# Mutating a minibinder against a CBM56 domain-containing protein

The target was a CBM56 domain-containing protein from Reticulibacter mediterranei.

Target sequence: MLVDYVRAYTSGGSGGTTPTPTPTSGGSCTGTFTQGVVSASSTSALPWFKPCGWTAGYVILHYITPNVSQQNVYMTYNSGNARWEYTVSNINAGQVLQYQFTYQQNGLQYDTGWYSWTHP

Starting binder sequence: SLEEDIRIARQVLLNLAAQAKSPEQFERWAEGFWGKFAQIHFFNLGQALEKASSEEEARRIARRYARDYRELRRHFEEIKEALIELLRRQ

Co-folded model of the target and the binder:
Amino acid sequence: MLVDYVRAYTSGGSGGTTPTPTPTSGGSCTGTFTQGVVSASSTSALPWFKPCGWTAGYVILHYITPNVSQQNVYMTYNSGNARWEYTVSNINAGQVLQYQFTYQQNGLQYDTGWYSWTHP
Amino acid sequence: SLEEDIRIARQVLLNLAAQAKSPEQFERWAEGFWGKFAQIHFFNLGQALEKASSEEEARRIARRYARDYRELRRHFEEIKEALIELLRRQ
């Protein structure tokens, strides 16, 4: 658990507008990246990570659901949507997905804050 | 699985080689990736050990993770060195 959980994340985990690795919200790419989650099915979710004008060498999804302790998985780039994606299974209506990204930008690795999403 | 981890590592190294401006930069980036990979590997080992139901199971888990780490490092180094040589010829 250890290093990832005890690390202090003081950057804006959502909505950042600076050239630092701060995330942004919405469709405007004025920060480093955008992110979100869509329902993949009634029992699954699809968190996604979209770099703003740069290319990641890799993106890691860290996630927790009511059904699993923290998982750390490498995301897959979906060229059709121009974003990194990973399908999280076994998450039902009303359950919360907690998630965080680690991404590589220009040789350095950055961790976002933790986000939450409730399956509709 | 070990095979999926090898596939992931290969793809990451290819991605980094495509972006790096020199073999030296690529190697630094590759070793950075390895550091994060190792961190995750040991995190997963810790979780698996917490769930072990016996000392014998814990030893089996530890041996498997150690073997997988060594095999992954070997494959990683082979791919990294091949890509370093490719970058030097450019």

Every structure and binding outcome here was computed, not measured.

## Design 1

Mutating the binder from I to L at position 8 and L to M at position 16 was predicted to compromise binding severely. L8 still lay against target Y74 and M16 against target Q104, but the binder shifted. Its K36 traded target Q109 for a salt bridge to D111, and its F37 left Y74. Even conservative swaps can apparently disturb a fit.

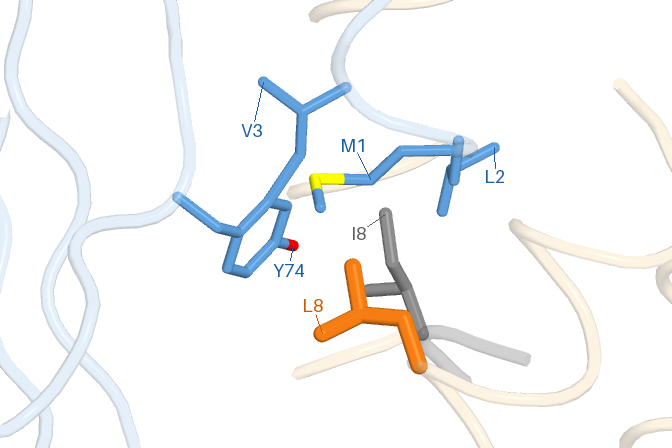
I to L at position 8 near target V3 and Y74, with the old binder overlaid on the new pose (old side chain gray, new orange, target residues blue). Here and below, any dashes link polar atoms that lie close in one sampled model; some don't hold up in repeat predictions, and the text doesn't count them.

## Design 2

Q to R at position 19, I to V at 40 and F to I at 43 were flagged for a large possible affinity loss. The original residues had touched target T55, I60, N72 and Q70, and now no reliable binding arrangement emerged. Smaller side chains at 40 and 43 may have underfilled the interface.

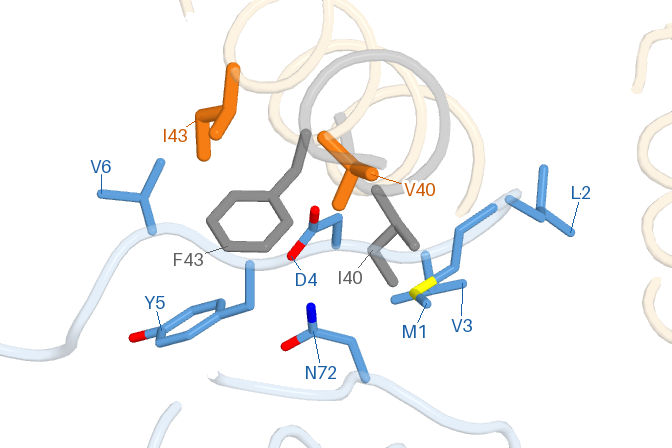
I to V at position 40 and F to I at 43, near target Y5 and N72.

## Design 3

L to E at position 14, E to D at 27 and L to A at 86 left predicted binding about as it was. None of these positions consistently touched the target before or after, which probably explains the tolerance.

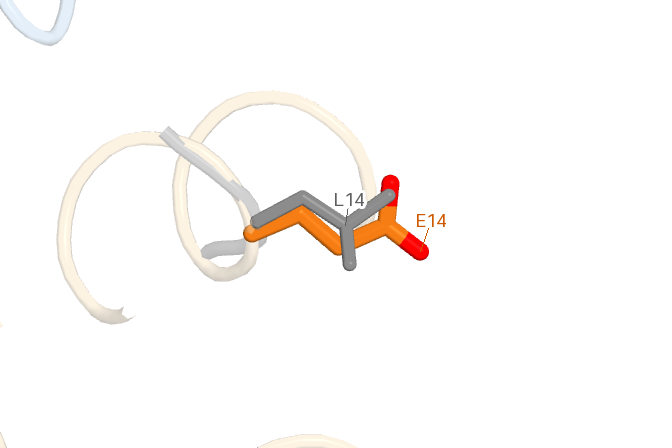
L to E at position 14, with no target residue close enough to draw.

## Design 4

With N to Y at position 15 and F to T at 43, predicted binding fell far behind the best design so far. Binder N15 had hydrogen-bonded to the backbone of target G57, and F43 had rested on target Q70. The mutant could not be docked with confidence. Tyrosine may be too bulky for that close backbone approach, and threonine too short to replace a ring.

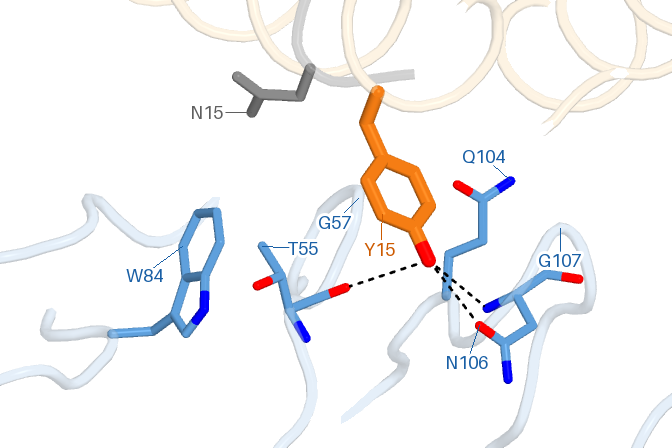
N to Y at position 15, near target T55, G57 and W84.

## Design 5

I to F at position 8, F to L at 33 and F to H at 37 were judged likely to be very detrimental. F8 added target Y58 to its Y74 contact, but L33 kept only Y58, and H37 merely grazed Y74. The binder moved, and N15 stopped packing against target G57. New bonds from K36 to target T102 and D111 apparently could not offset the thinner cover on Y74.

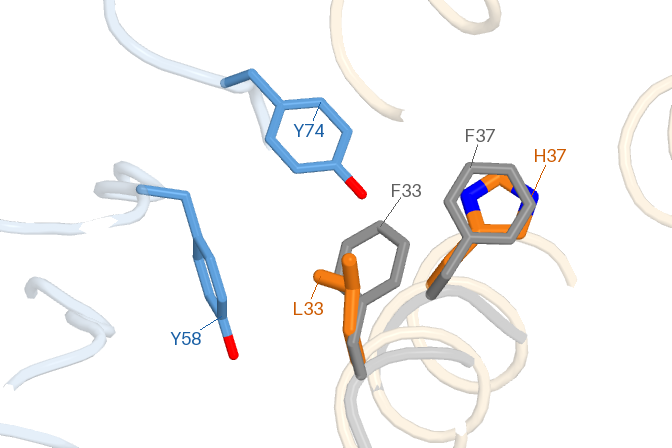
F to L at position 33 and F to H at 37 beside target Y58 and Y74, with the old binder overlaid on the new pose.

## Design 6

The complex bearing F to L at position 37, F to Y at 43 and Q to M at 47 was predicted to be much looser. L37 and Y43 kept their target partners, Y74 and Q70. Q47, however, had hydrogen-bonded to target S69 and the Q70 backbone, whereas M47 only brushed S69. Losing that amide was a plausible cause.

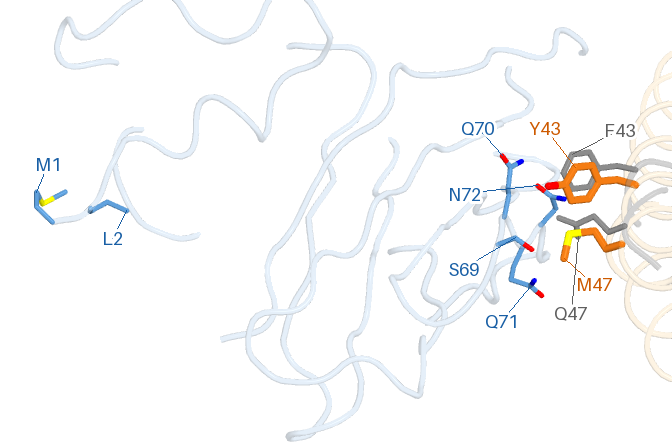
F to Y at position 43 and Q to M at 47, near target S69, Q70 and N72.

## Design 7

Changing K to F at position 36 and K to I at 51 was expected to impair binding. F36 kept target Q109 but lost I60, and position 51 lost its faint touch on target S69. Binder Q39 and F43 picked up target Y5 and N72, yet a rigid ring perhaps fitted less well than lysine's flexible chain.

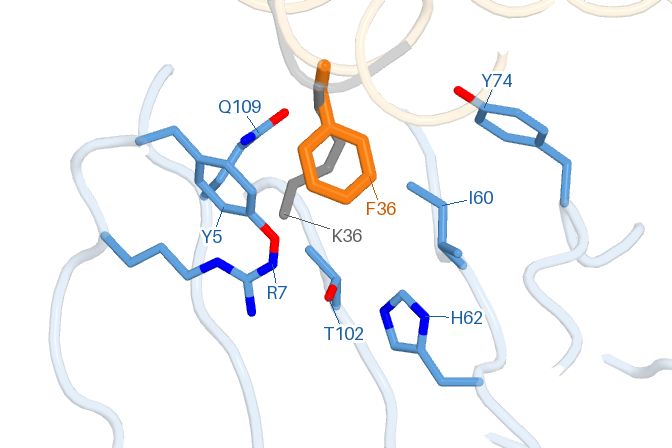
K to F at position 36, near target Y5, I60 and Q109.

## Design 8

K to Q at position 36, I to M at 40 and Q to H at 47 signalled a possible affinity loss. Q36 hydrogen-bonded to target Q109, M40 reached Y74, and both touched Y5. But H47 lacked the hydrogen bonds to target S69 and Q70, and F43 left Q70 as the binder shifted. The added contacts seemingly did not make up for releasing that loop.

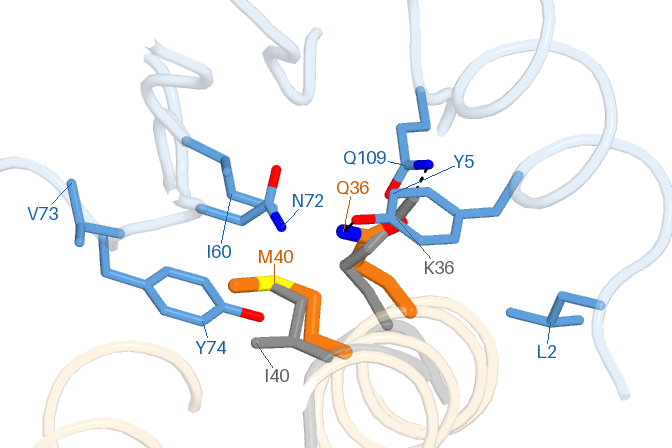
K to Q at position 36 and I to M at 40, near target Y5, I60, Y74 and Q109.

## Design 9

L to A at position 16 and F to H at 43 greatly weakened predicted binding. L16 had packed against target Q104 and F43 against Q70, and the mutant had no dependable placement. Alanine removes most of a side chain and histidine is more polar than phenylalanine, so either could have cost nonpolar packing.

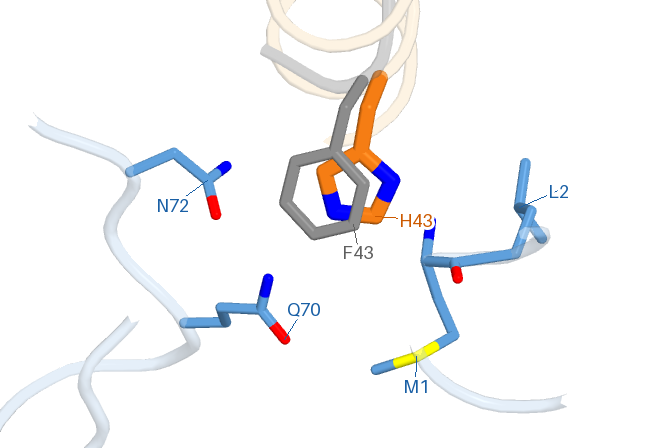
F to H at position 43 near target Q70 and N72, with the mutant overlaid on the earlier design's pose.

## Design 10

With Q to L at position 19 and N to D at 44, predicted binding moved ahead of the best design so far. L19 gave up a hydrogen bond to the backbone of target T55 but still packed against that residue. Position 44 skimmed target N72 as before, and K36 gained target T102. Leucine may suit threonine's methyl group, though its effect was not separated from that of D44. Both mutations were carried forward.

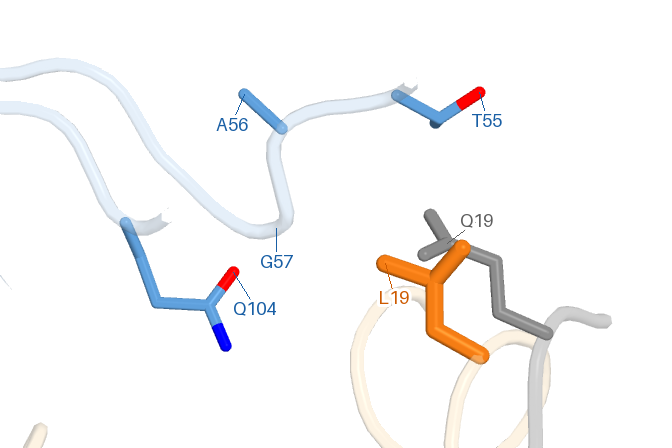
Q to L at position 19, near target T55, A56 and Q104.

## Design 11

L to Q at position 19, W to N at 29 and K to A at 36 were likely detrimental to binding. Q19 hydrogen-bonded to the target's T55 backbone and Q104. However, N29 lost tryptophan's packing on target N106 and G107, and A36 lost lysine's on I60, T102 and Q109. The binder shifted and F37 left target Y74. The shorter side chains probably left too much surface uncovered.

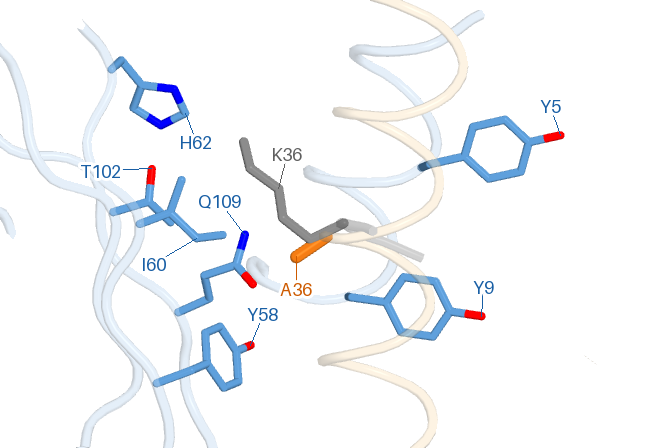
K to A at position 36, near target I60, T102 and Q109.

## Design 12

The complex with L to E at position 14, Q to E at 25 and E to D at 27 was predicted to be about as tight as the best design so far. The binder's placement changed, but these positions remained without lasting target contacts, so the added negative charge probably mattered little.

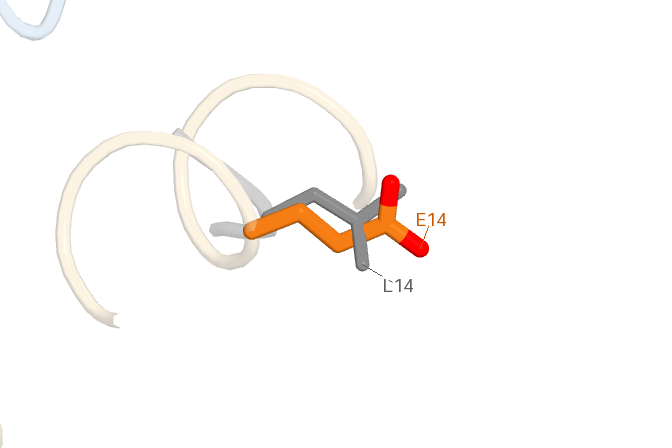
L to E at position 14, with no target residue within drawing range.

## Design 13

Introducing A to I at position 9, L to E at 14 and A to S at 38 was predicted to improve binding. None touched the target consistently before or after, so the contacts did not explain the gain. E14 had appeared in two neutral designs, hinting at an indirect effect of I9 or S38, but neither was tested alone. All three were carried forward.

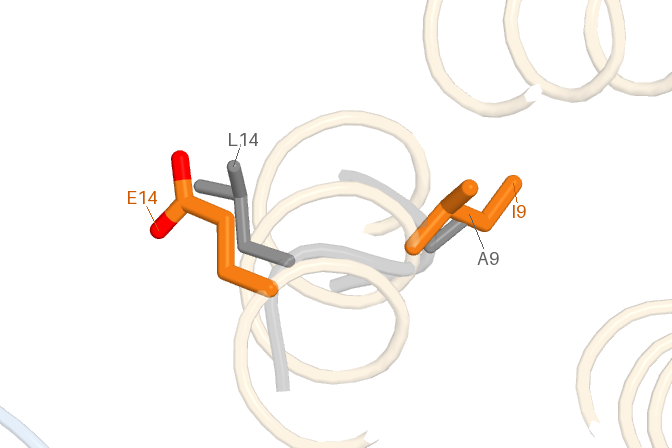
L to E at position 14 and A to I at 9, with no target residue near enough to show.

## Design 14

I to L at position 8, L to V at 19 and K to R at 36 pointed to a large possible affinity loss. L8 stayed on target Y74, and R36 formed a hydrogen bond to T102 and a salt bridge to D111. But the shorter V19 lost target T55, and L16 came off target Y58, which it had by then been touching. The binder shifted, and a new bond from its G32 backbone to target Q109 brought no rescue.

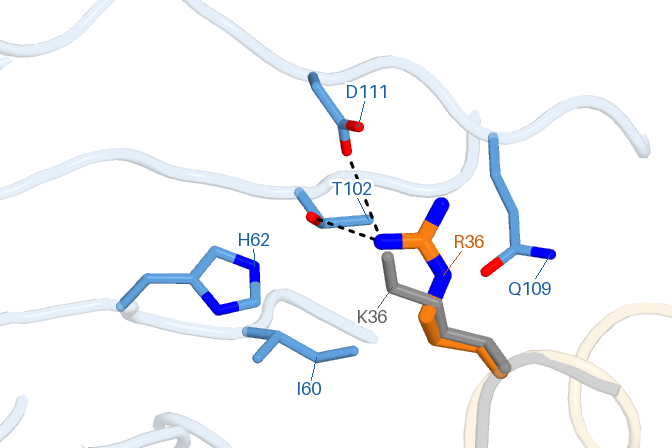
K to R at position 36, near target T102, Q109 and D111.

## Design 15

F to E at position 33 and F to L at 37 sharply weakened modelled binding. F33 had covered target Y58 and Y74, with F37 also on Y74, and no credible docking remained. Removing both rings and placing a charge against the tyrosines probably undermined this patch.

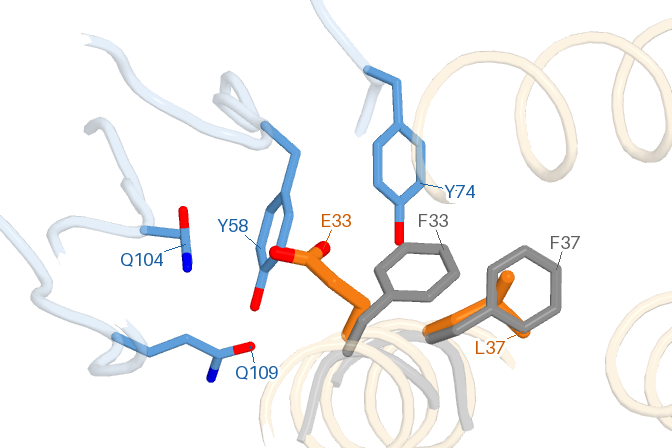
F to E at position 33 and F to L at 37 beside target Y58 and Y74, with the mutant overlaid on the earlier design's pose.

## Design 16

N to D at position 15 and D to N at 44 marked a large predicted regression. D15 left target G57 for a salt bridge to target R7, while position 44 still skimmed N72. In the shifted complex, binder Q11 met R7 and K36 paired with target D111, but L16 lost Y58 and K36 lost Q109. Aspartate cannot donate a hydrogen bond as asparagine does, which may have released the G57 backbone.

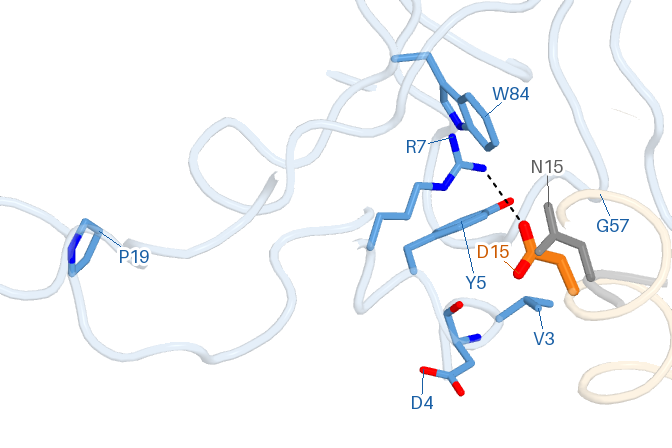
N to D at position 15, near target R7, G57 and W84.

## Design 17

N to L at position 15 and F to W at 33 were likely to be highly detrimental to binding. The modelled binder had no convincing placement. Leucine's side chain could not reproduce the hydrogen bond to target G57, and tryptophan may have crowded target Y58 and Y74.

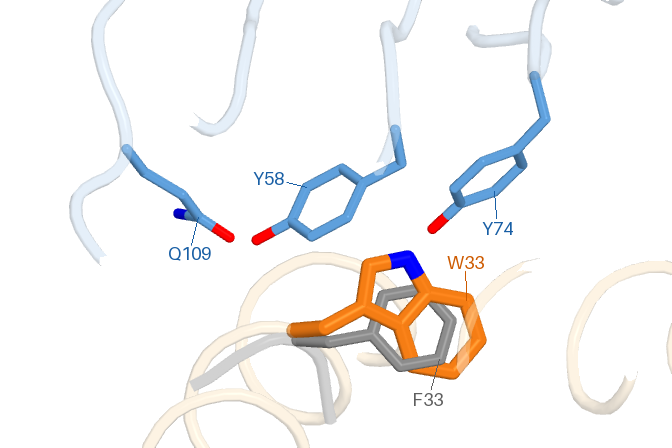
F to W at position 33 beside target Y58 and Y74, with the mutant overlaid on the earlier design's pose.

## Design 18

The complex carrying Q to E at position 25, E to R at 77 and I to V at 84 was predicted to be about as tight as the best design so far. These positions had no sustained target contact in either form. Binder V12 gained target Y74 while L16 lost Y58, and the mutations were not kept.

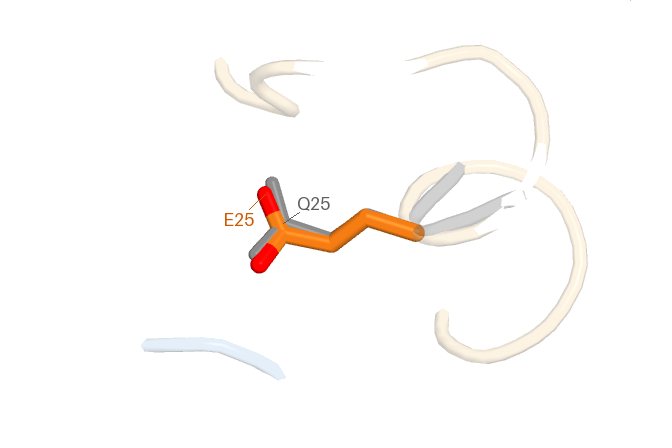
Q to E at position 25, with the old binder overlaid on the new pose and no target residue close enough to draw.

## The best design

Design 13 was the best overall, with a confidently modelled interface and far better predicted binding than the start. It carried A to I at position 9, L to E at 14, Q to L at 19, A to S at 38 and N to D at 44.

Final binder sequence: SLEEDIRIIRQVLENLAALAKSPEQFERWAEGFWGKFSQIHFFDLGQALEKASSEEEARRIARRYARDYRELRRHFEEIKEALIELLRRQ

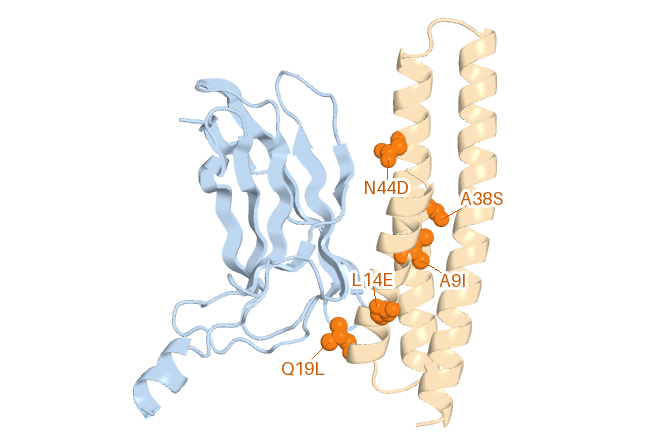
The final complex, with the target pale blue, the binder pale orange and the side chains that differ from the start as orange spheres.

## What the target wants

Mutations always came in groups, so each preference is an inference. The predictions favored nonpolar cover over target Y58, Y74 and I60, supplied by binder I8, V12, L16, F33, F37 and I40. Around that patch they favored L19 against target T55, a broad W29 against N106 and G107, F43 against Q70, and a long, flexible K36 across I60, T102 and Q109. They also favored neutral amides at two sites: binder N15 for the target's G57 backbone, and Q47 for S69 and the Q70 backbone.

The predictions argued against replacing those amides, shrinking the large contact residues or altering the phenylalanines. A salt bridge to target D111 was no reason to accept a mutation, since it appeared only in shifted designs with much weaker predicted binding. Positions without target contacts were the most forgiving, and one such group of mutations brought a predicted gain.